User: What surface does this minibinder cover on its target, a DUF1579 domain-containing protein from Devosia?

Target: MPNHVTVFAILAAALVFTDAAEGKSASRLDLSEWVGEWSASDEQMLTVSLPEKKTLLFEGYATYGANDPDRVASGGVNMGEFSVRVPSSWITDDNEIAFAVGSEGEAIPVDEAEEYDCVIEMRLDWNINWIDVVDNRMCGGLNVSFTGQYEWVVE

Starting binder: MKKLTFKELFELQLKALAEKLKEKVKEVKNDEEVEELVNKSIKQNFGGESIIKKNKEEFEKLKEEMKEVFKEAKS

Modelled complex:
Amino acid sequence: MPNHVTVFAILAAALVFTDAAEGKSASRLDLSEWVGEWSASDEQMLTVSLPEKKTLLFEGYATYGANDPDRVASGGVNMGEFSVRVPSSWITDDNEIAFAVGSEGEAIPVDEAEEYDCVIEMRLDWNINWIDVVDNRMCGGLNVSFTGQYEWVVE
Amino acid sequence: MKKLTFKELFELQLKALAEKLKEKVKEVKNDEEVEELVNKSIKQNFGGESIIKKNKEEFEKLKEEMKEVFKEAKS
Repeated sequence: MPNHVTVFAILAAALVFTDAAEGKSASRLDLSEWVGEWSASDEQMLTVSLPEKKTLLFEGYATYGANDPDRVASGGVNMGEFSVRVPSSWITDDNEIAFAVGSEGEAIPVDEAEEYDCVIEMRLDWNINWIDVVDNRMCGGLNVSFTGQYEWVVE
Repeated sequence: MKKLTFKELFELQLKALAEKLKEKVKEVKNDEEVEELVNKSIKQNFGGESIIKKNKEEFEKLKEEMKEVFKEAKS
């Protein structure tokens, strides 16, 4: 079971080697670790891409009730979607990023968000290939939420 | 049974919403209440600004269609 302790056990030897060498590799700032398709449930998907060198594109979709055929047939499924380009400079040293989604799909700093704006917060944990997502439930229809632990979708 | 894409599910929900609204708009009093009913239903199903903005033309068409249904019901 890998954890951050792996860092100290392996890195007692690897600190002498790999951390010195890897410090220049930008492994801490490797945006490609965000890239891919991620899923927290059957109704919560996130696609992350790098359309430009320093810009991430986050495309999320979520539903509530899509696994119920009667709701699907009767218009009882609620839906939410976001597509937002966020500068990589917004990612913190702890691999966290937060933004509100503007009316044109632009990224808005959270401290500039309006009361009912869709707000998304994410943290990448590359040791276990998870993105923890929390939303303010303003990102879709009734009961739609993007909140969850998104695992990388392996082909 | 094939799993629906997000776009296919959206179109299905929009179509089903339109059918439900055709009956409900017969119960309101004026065009303003038609628009309020449609906007409330759109917000309940699709509430996010991104999806609403992305599909603005379709939602405006829905509002206009429901105003026509209301007008026909009053005549």

Advisor: It covers target strands bearing Y61, T63, M79 and E81, a short helix around V72, the G75 to V77 loop, and loops around E104 and L142. Structures and outcomes here are all predictions, with no measured affinities behind them. Each round is compared with the parent, the best design so far.

User: What does L9F+Q44I do to the binder?

Advisor: It ranks lower. In helix 1, F9 keeps target M79 but trades V72 for V77, and binder L12 loses target V72 too. In helix 2, I44 retains its contacts with target L142. The ring may shift helix 1, though neither swap is isolated.

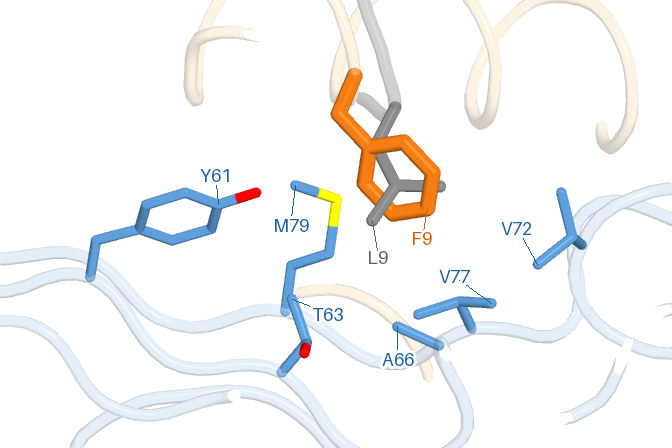
L9F near target V72, V77 and M79, with the old side chain gray, the new orange and target residues blue. Only one of the repeated predictions is pictured each time, with dashes for its possible hydrogen bonds; the text goes by what most predictions agree on, which may be fewer bonds.

User: And F6Y+N45E?

Advisor: Computed binding goes down sharply. Y6, in helix 1, keeps its packing and adds a hydrogen bond to target G80. E45, in helix 2, loses asparagine's bonds to the target backbone at G75 and V77, plausibly because glutamate's side chain cannot donate them.

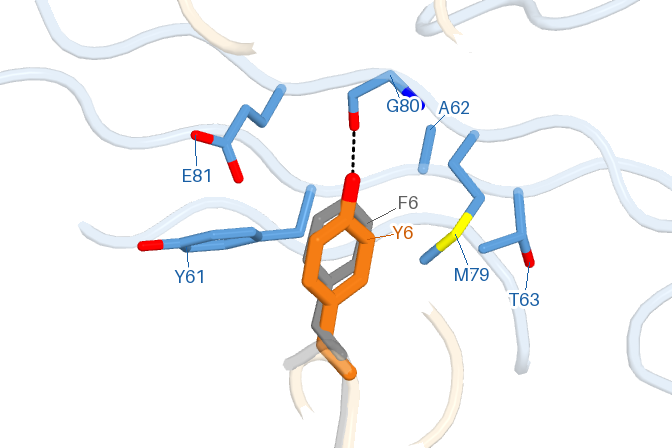
F6Y among target Y61, T63, M79, G80 and E81.

User: What about Q44E alone?

Advisor: The rank is essentially unchanged. Packing against target L142 disappears, but their backbone-to-backbone hydrogen bond survives, suggesting this side chain matters little.

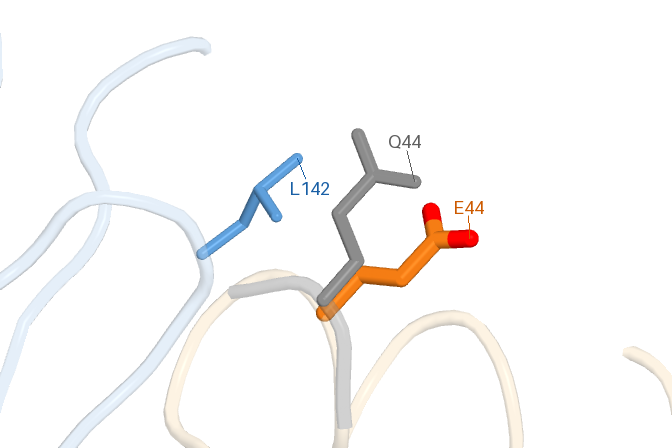
Q44E beside target L142.

User: How does L12Y+N45T fare?

Advisor: It is a poorer predicted binder. Y12, in helix 1, only grazes target V72, where leucine packed. T45 loses the bonds to target G75 and V77, perhaps for lack of reach.

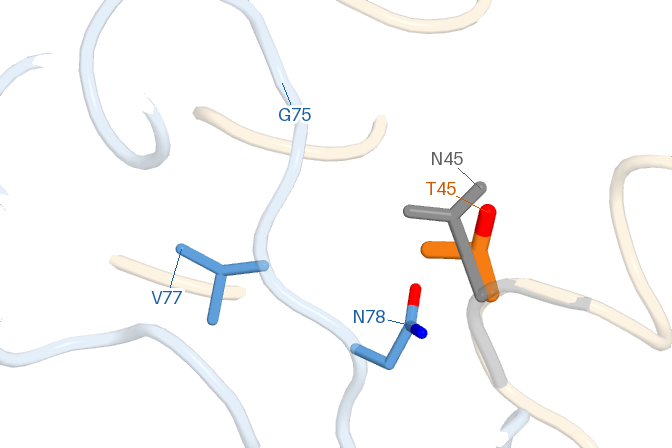
N45T near target G75, V77 and N78.

User: And N45T+G48L?

Advisor: This pair is inferior by the score. L48, in a binder loop, now rests against target C139, but T45 again drops its bonds to target G75 and V77. That repetition casts suspicion on threonine without isolating it.

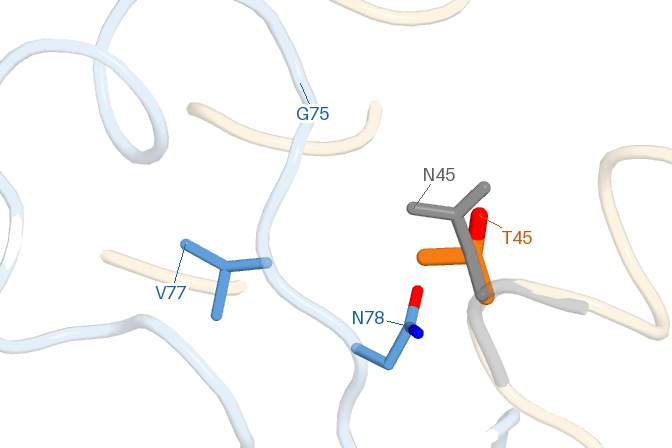
N45T with target G75, V77 and N78.

User: What happens with K20R+K53E?

Advisor: Computed binding holds about level. R20, in helix 1, preserves lysine's hydrogen bonds to the target backbone at S74 and G75. E53, in helix 3, gives up a salt bridge to target E104, which may be dispensable or offset by a new bond from binder N45 to target N78.

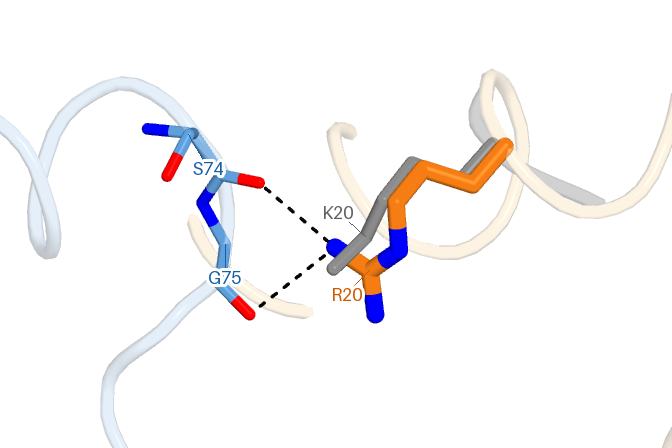
K20R beside target S74 and G75.

User: What of Q13W?

Advisor: It is predicted to destabilize the complex greatly. Q13, in helix 1, hydrogen-bonds to the target backbone at V72, G76 and V77 while packing against G75, V77 and M79. Tryptophan cannot be placed reliably; its bulky ring probably cannot reproduce that polar network.

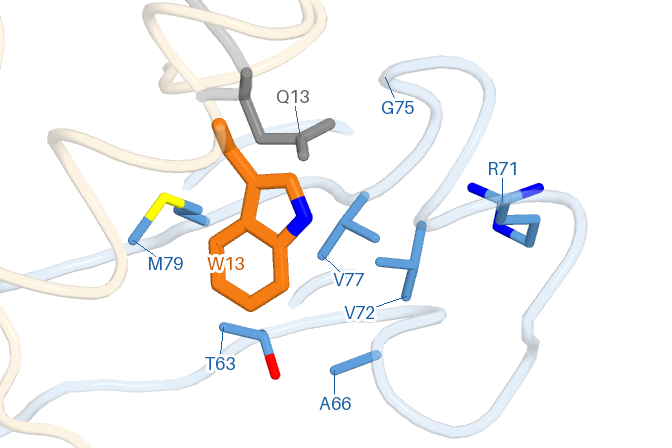
Q13W amid target V72, G75, V77 and M79.

User: And F6M+G48Q?

Advisor: The design ranks lower. M6 keeps target Y61 and T63 and reaches the target's M45, but leaves its M79 and E81. Q48 gains bonds to the target backbone at E81 and C139, while binder K20 and N45 lose theirs to target G75 and V77, respectively. The losses apparently outweigh the gains.

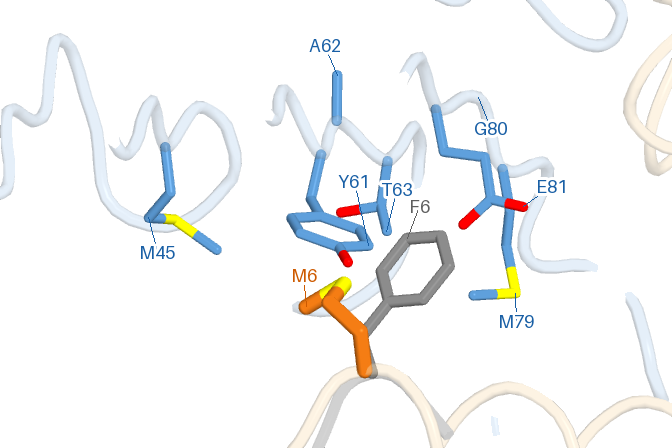
F6M among target M45, Y61, T63, M79 and E81.

User: How about L9F+Q13M?

Advisor: It is a far poorer predicted binder. Neither new residue has a dependable modelled position. Methionine is close to glutamine in size but lacks its amide, so lost hydrogen bonds could explain both swaps at 13, though F9 may contribute here.

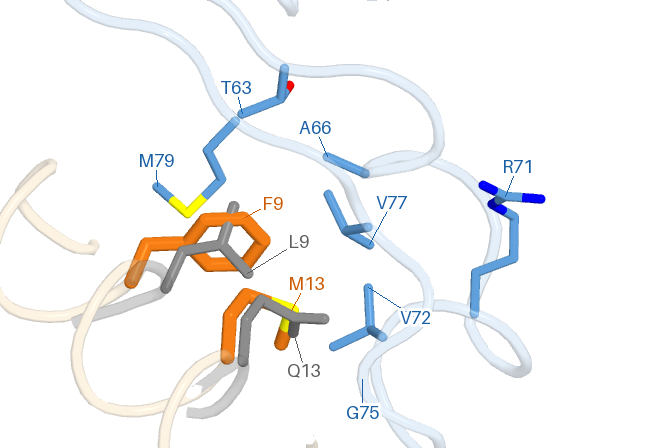
L9F+Q13M near target V72, G75, V77 and M79.

User: What does A16L+N55F do?

Advisor: Computed binding goes up, and this replaces the starting design as parent. In helix 1, alanine touched only target S74, whereas L16 spans A73, S74 and G75. Binder N45 and S50 gain hydrogen bonds to target N78 and E81, respectively, although binder L9 and L12 leave target V72. F55, in helix 3, makes no lasting contact, so leucine's wider coverage is the likelier, unproven cause.

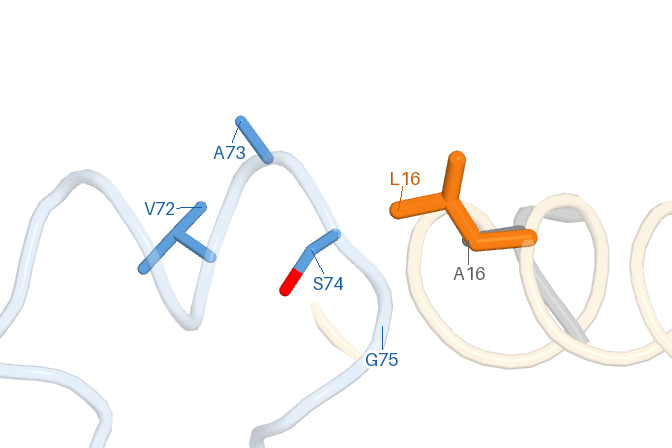
A16L against target A73, S74 and G75.

User: And N45H?

Advisor: It roughly ties with the parent, which stays. Histidine loses the bond to target V77 but keeps those to N78 and the M79 backbone. Retaining a side-chain bond to this stretch may be enough.

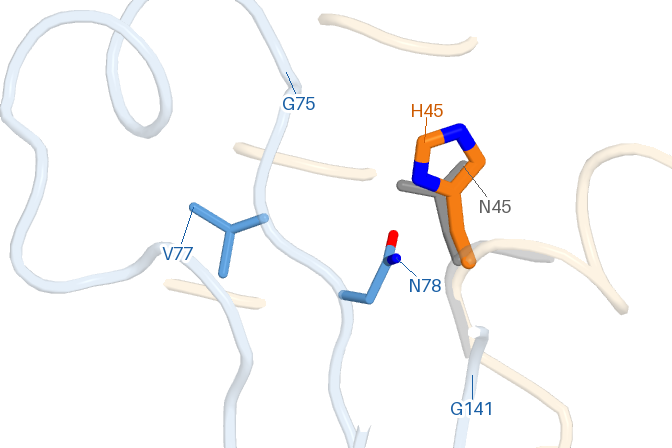
N45H near target G75, V77 and N78.

User: What about N45Q?

Advisor: It is superior by the score and becomes the parent. Q45 bonds to the target backbone at both G75 and V77, where the parent's asparagine reached only V77, and packs against N78 instead of bonding to it. Binder F46 also gains a backbone bond to target G141. The extra methylene probably positions the amide better.

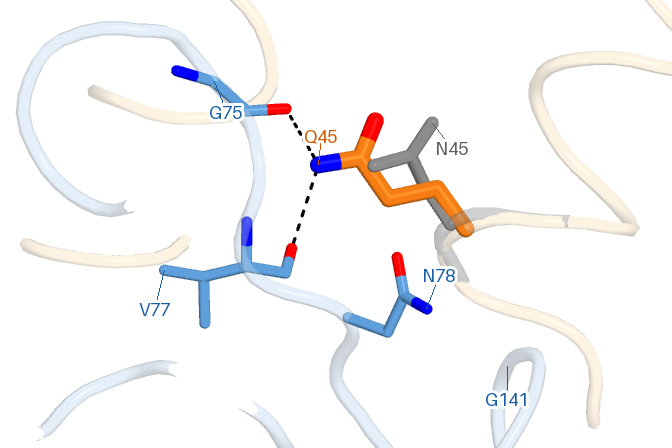
N45Q near target G75, V77, N78 and G141.

User: How does S50T+I51F fare?

Advisor: Its rank hardly moves, so neither swap is kept. In helix 3, F51 extends its packing from target E81 to M79 and G80, while T50 exchanges a hydrogen bond to target E81 for contact with S103. These effects may cancel.

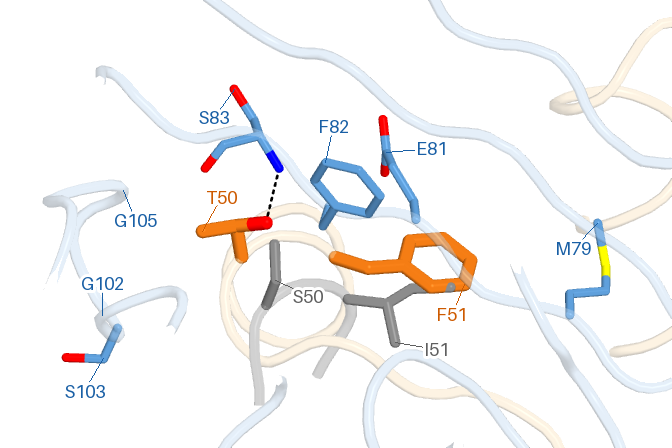
S50T+I51F beside target M79, E81 and S103.

User: And E49A+I51M?

Advisor: The pair is predicted to stabilize the complex and is carried forward. In helix 3, A49 still touches target S103, and M51 adds target G80 to E81. Binder K53 gains packing on target E104, while binder K54 trades its salt bridge with target E81 for packing. A flexible methionine or less negative charge near these glutamates could each help.

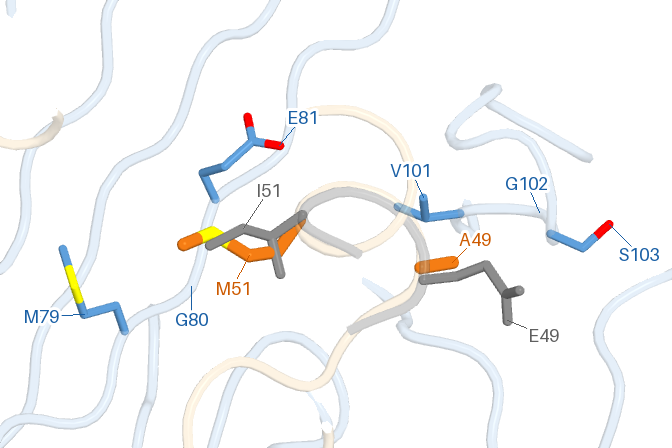
E49A+I51M near target G80, E81 and S103.

User: What happens with L9K+K20I?

Advisor: Computed binding goes down. K9 scarcely reaches target M79, where leucine packed, and I20 loses the bonds to target S74 and G75. Both seem mismatched, with a charge at a greasy contact and a hydrocarbon facing backbone oxygens.

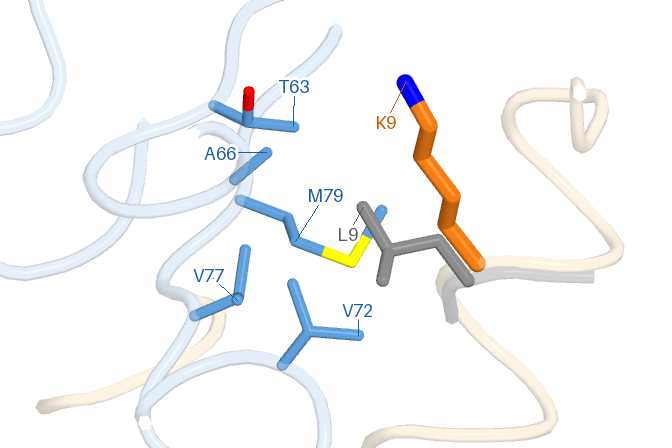
L9K near target V72, V77 and M79.

User: And L9F+F46S?

Advisor: It ranks lower than the parent. F9 adds target V77, but S46, in helix 2, nearly abandons target M79, and binder K20 and Q45 lose their bonds to target G75. Uncovering that methionine may be costly, though every round containing L9F ranks lower.

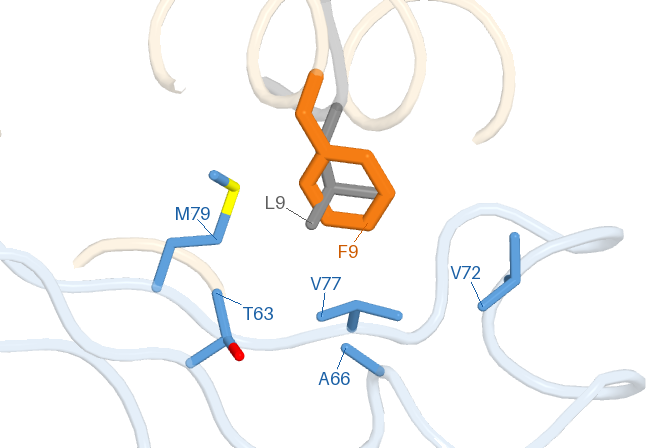
L9F beside target T63, V77 and M79.

User: Which design is best overall?

Advisor: The one carrying A16L+N45Q+E49A+I51M+N55F is a far better predicted binder than the start, with a confidently modelled interface.

Final binder: MKKLTFKELFELQLKLLAEKLKEKVKEVKNDEEVEELVNKSIKQQFGGASMIKKFKEEFEKLKEEMKEVFKEAKS

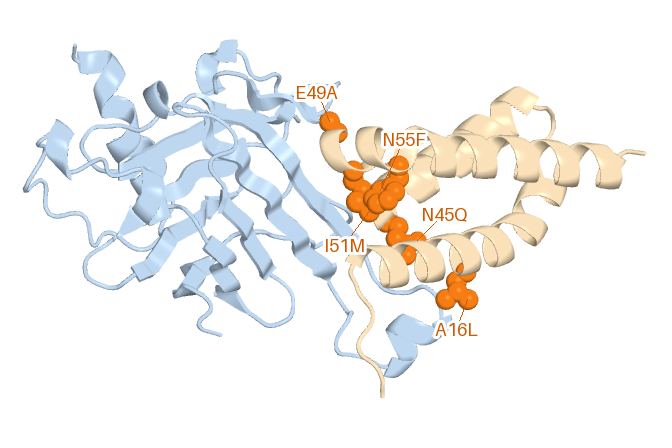
The final complex, with the target pale blue, the binder pale orange and side chains changed from the start as orange spheres.

User: What does this target want from a binder?

Advisor: The predictions favor hydrogen-bond donors facing the target backbone from V72 to V77: glutamine at binder positions 13 and 45, and lysine or arginine at 20. They also favor covering target M79 with hydrophobic binder residues F6, L9, F10 and F46. Leucine at binder 16, alanine at 49 and methionine at 51 look useful, though each arrives in a pair, while 44 and 53 appear tolerant.

They argue against replacing binder Q13 with a hydrophobic residue. On paired evidence only, they also disfavor glutamate or threonine at 45, phenylalanine or lysine at 9, isoleucine at 20, and removing the rings at 6 or 46.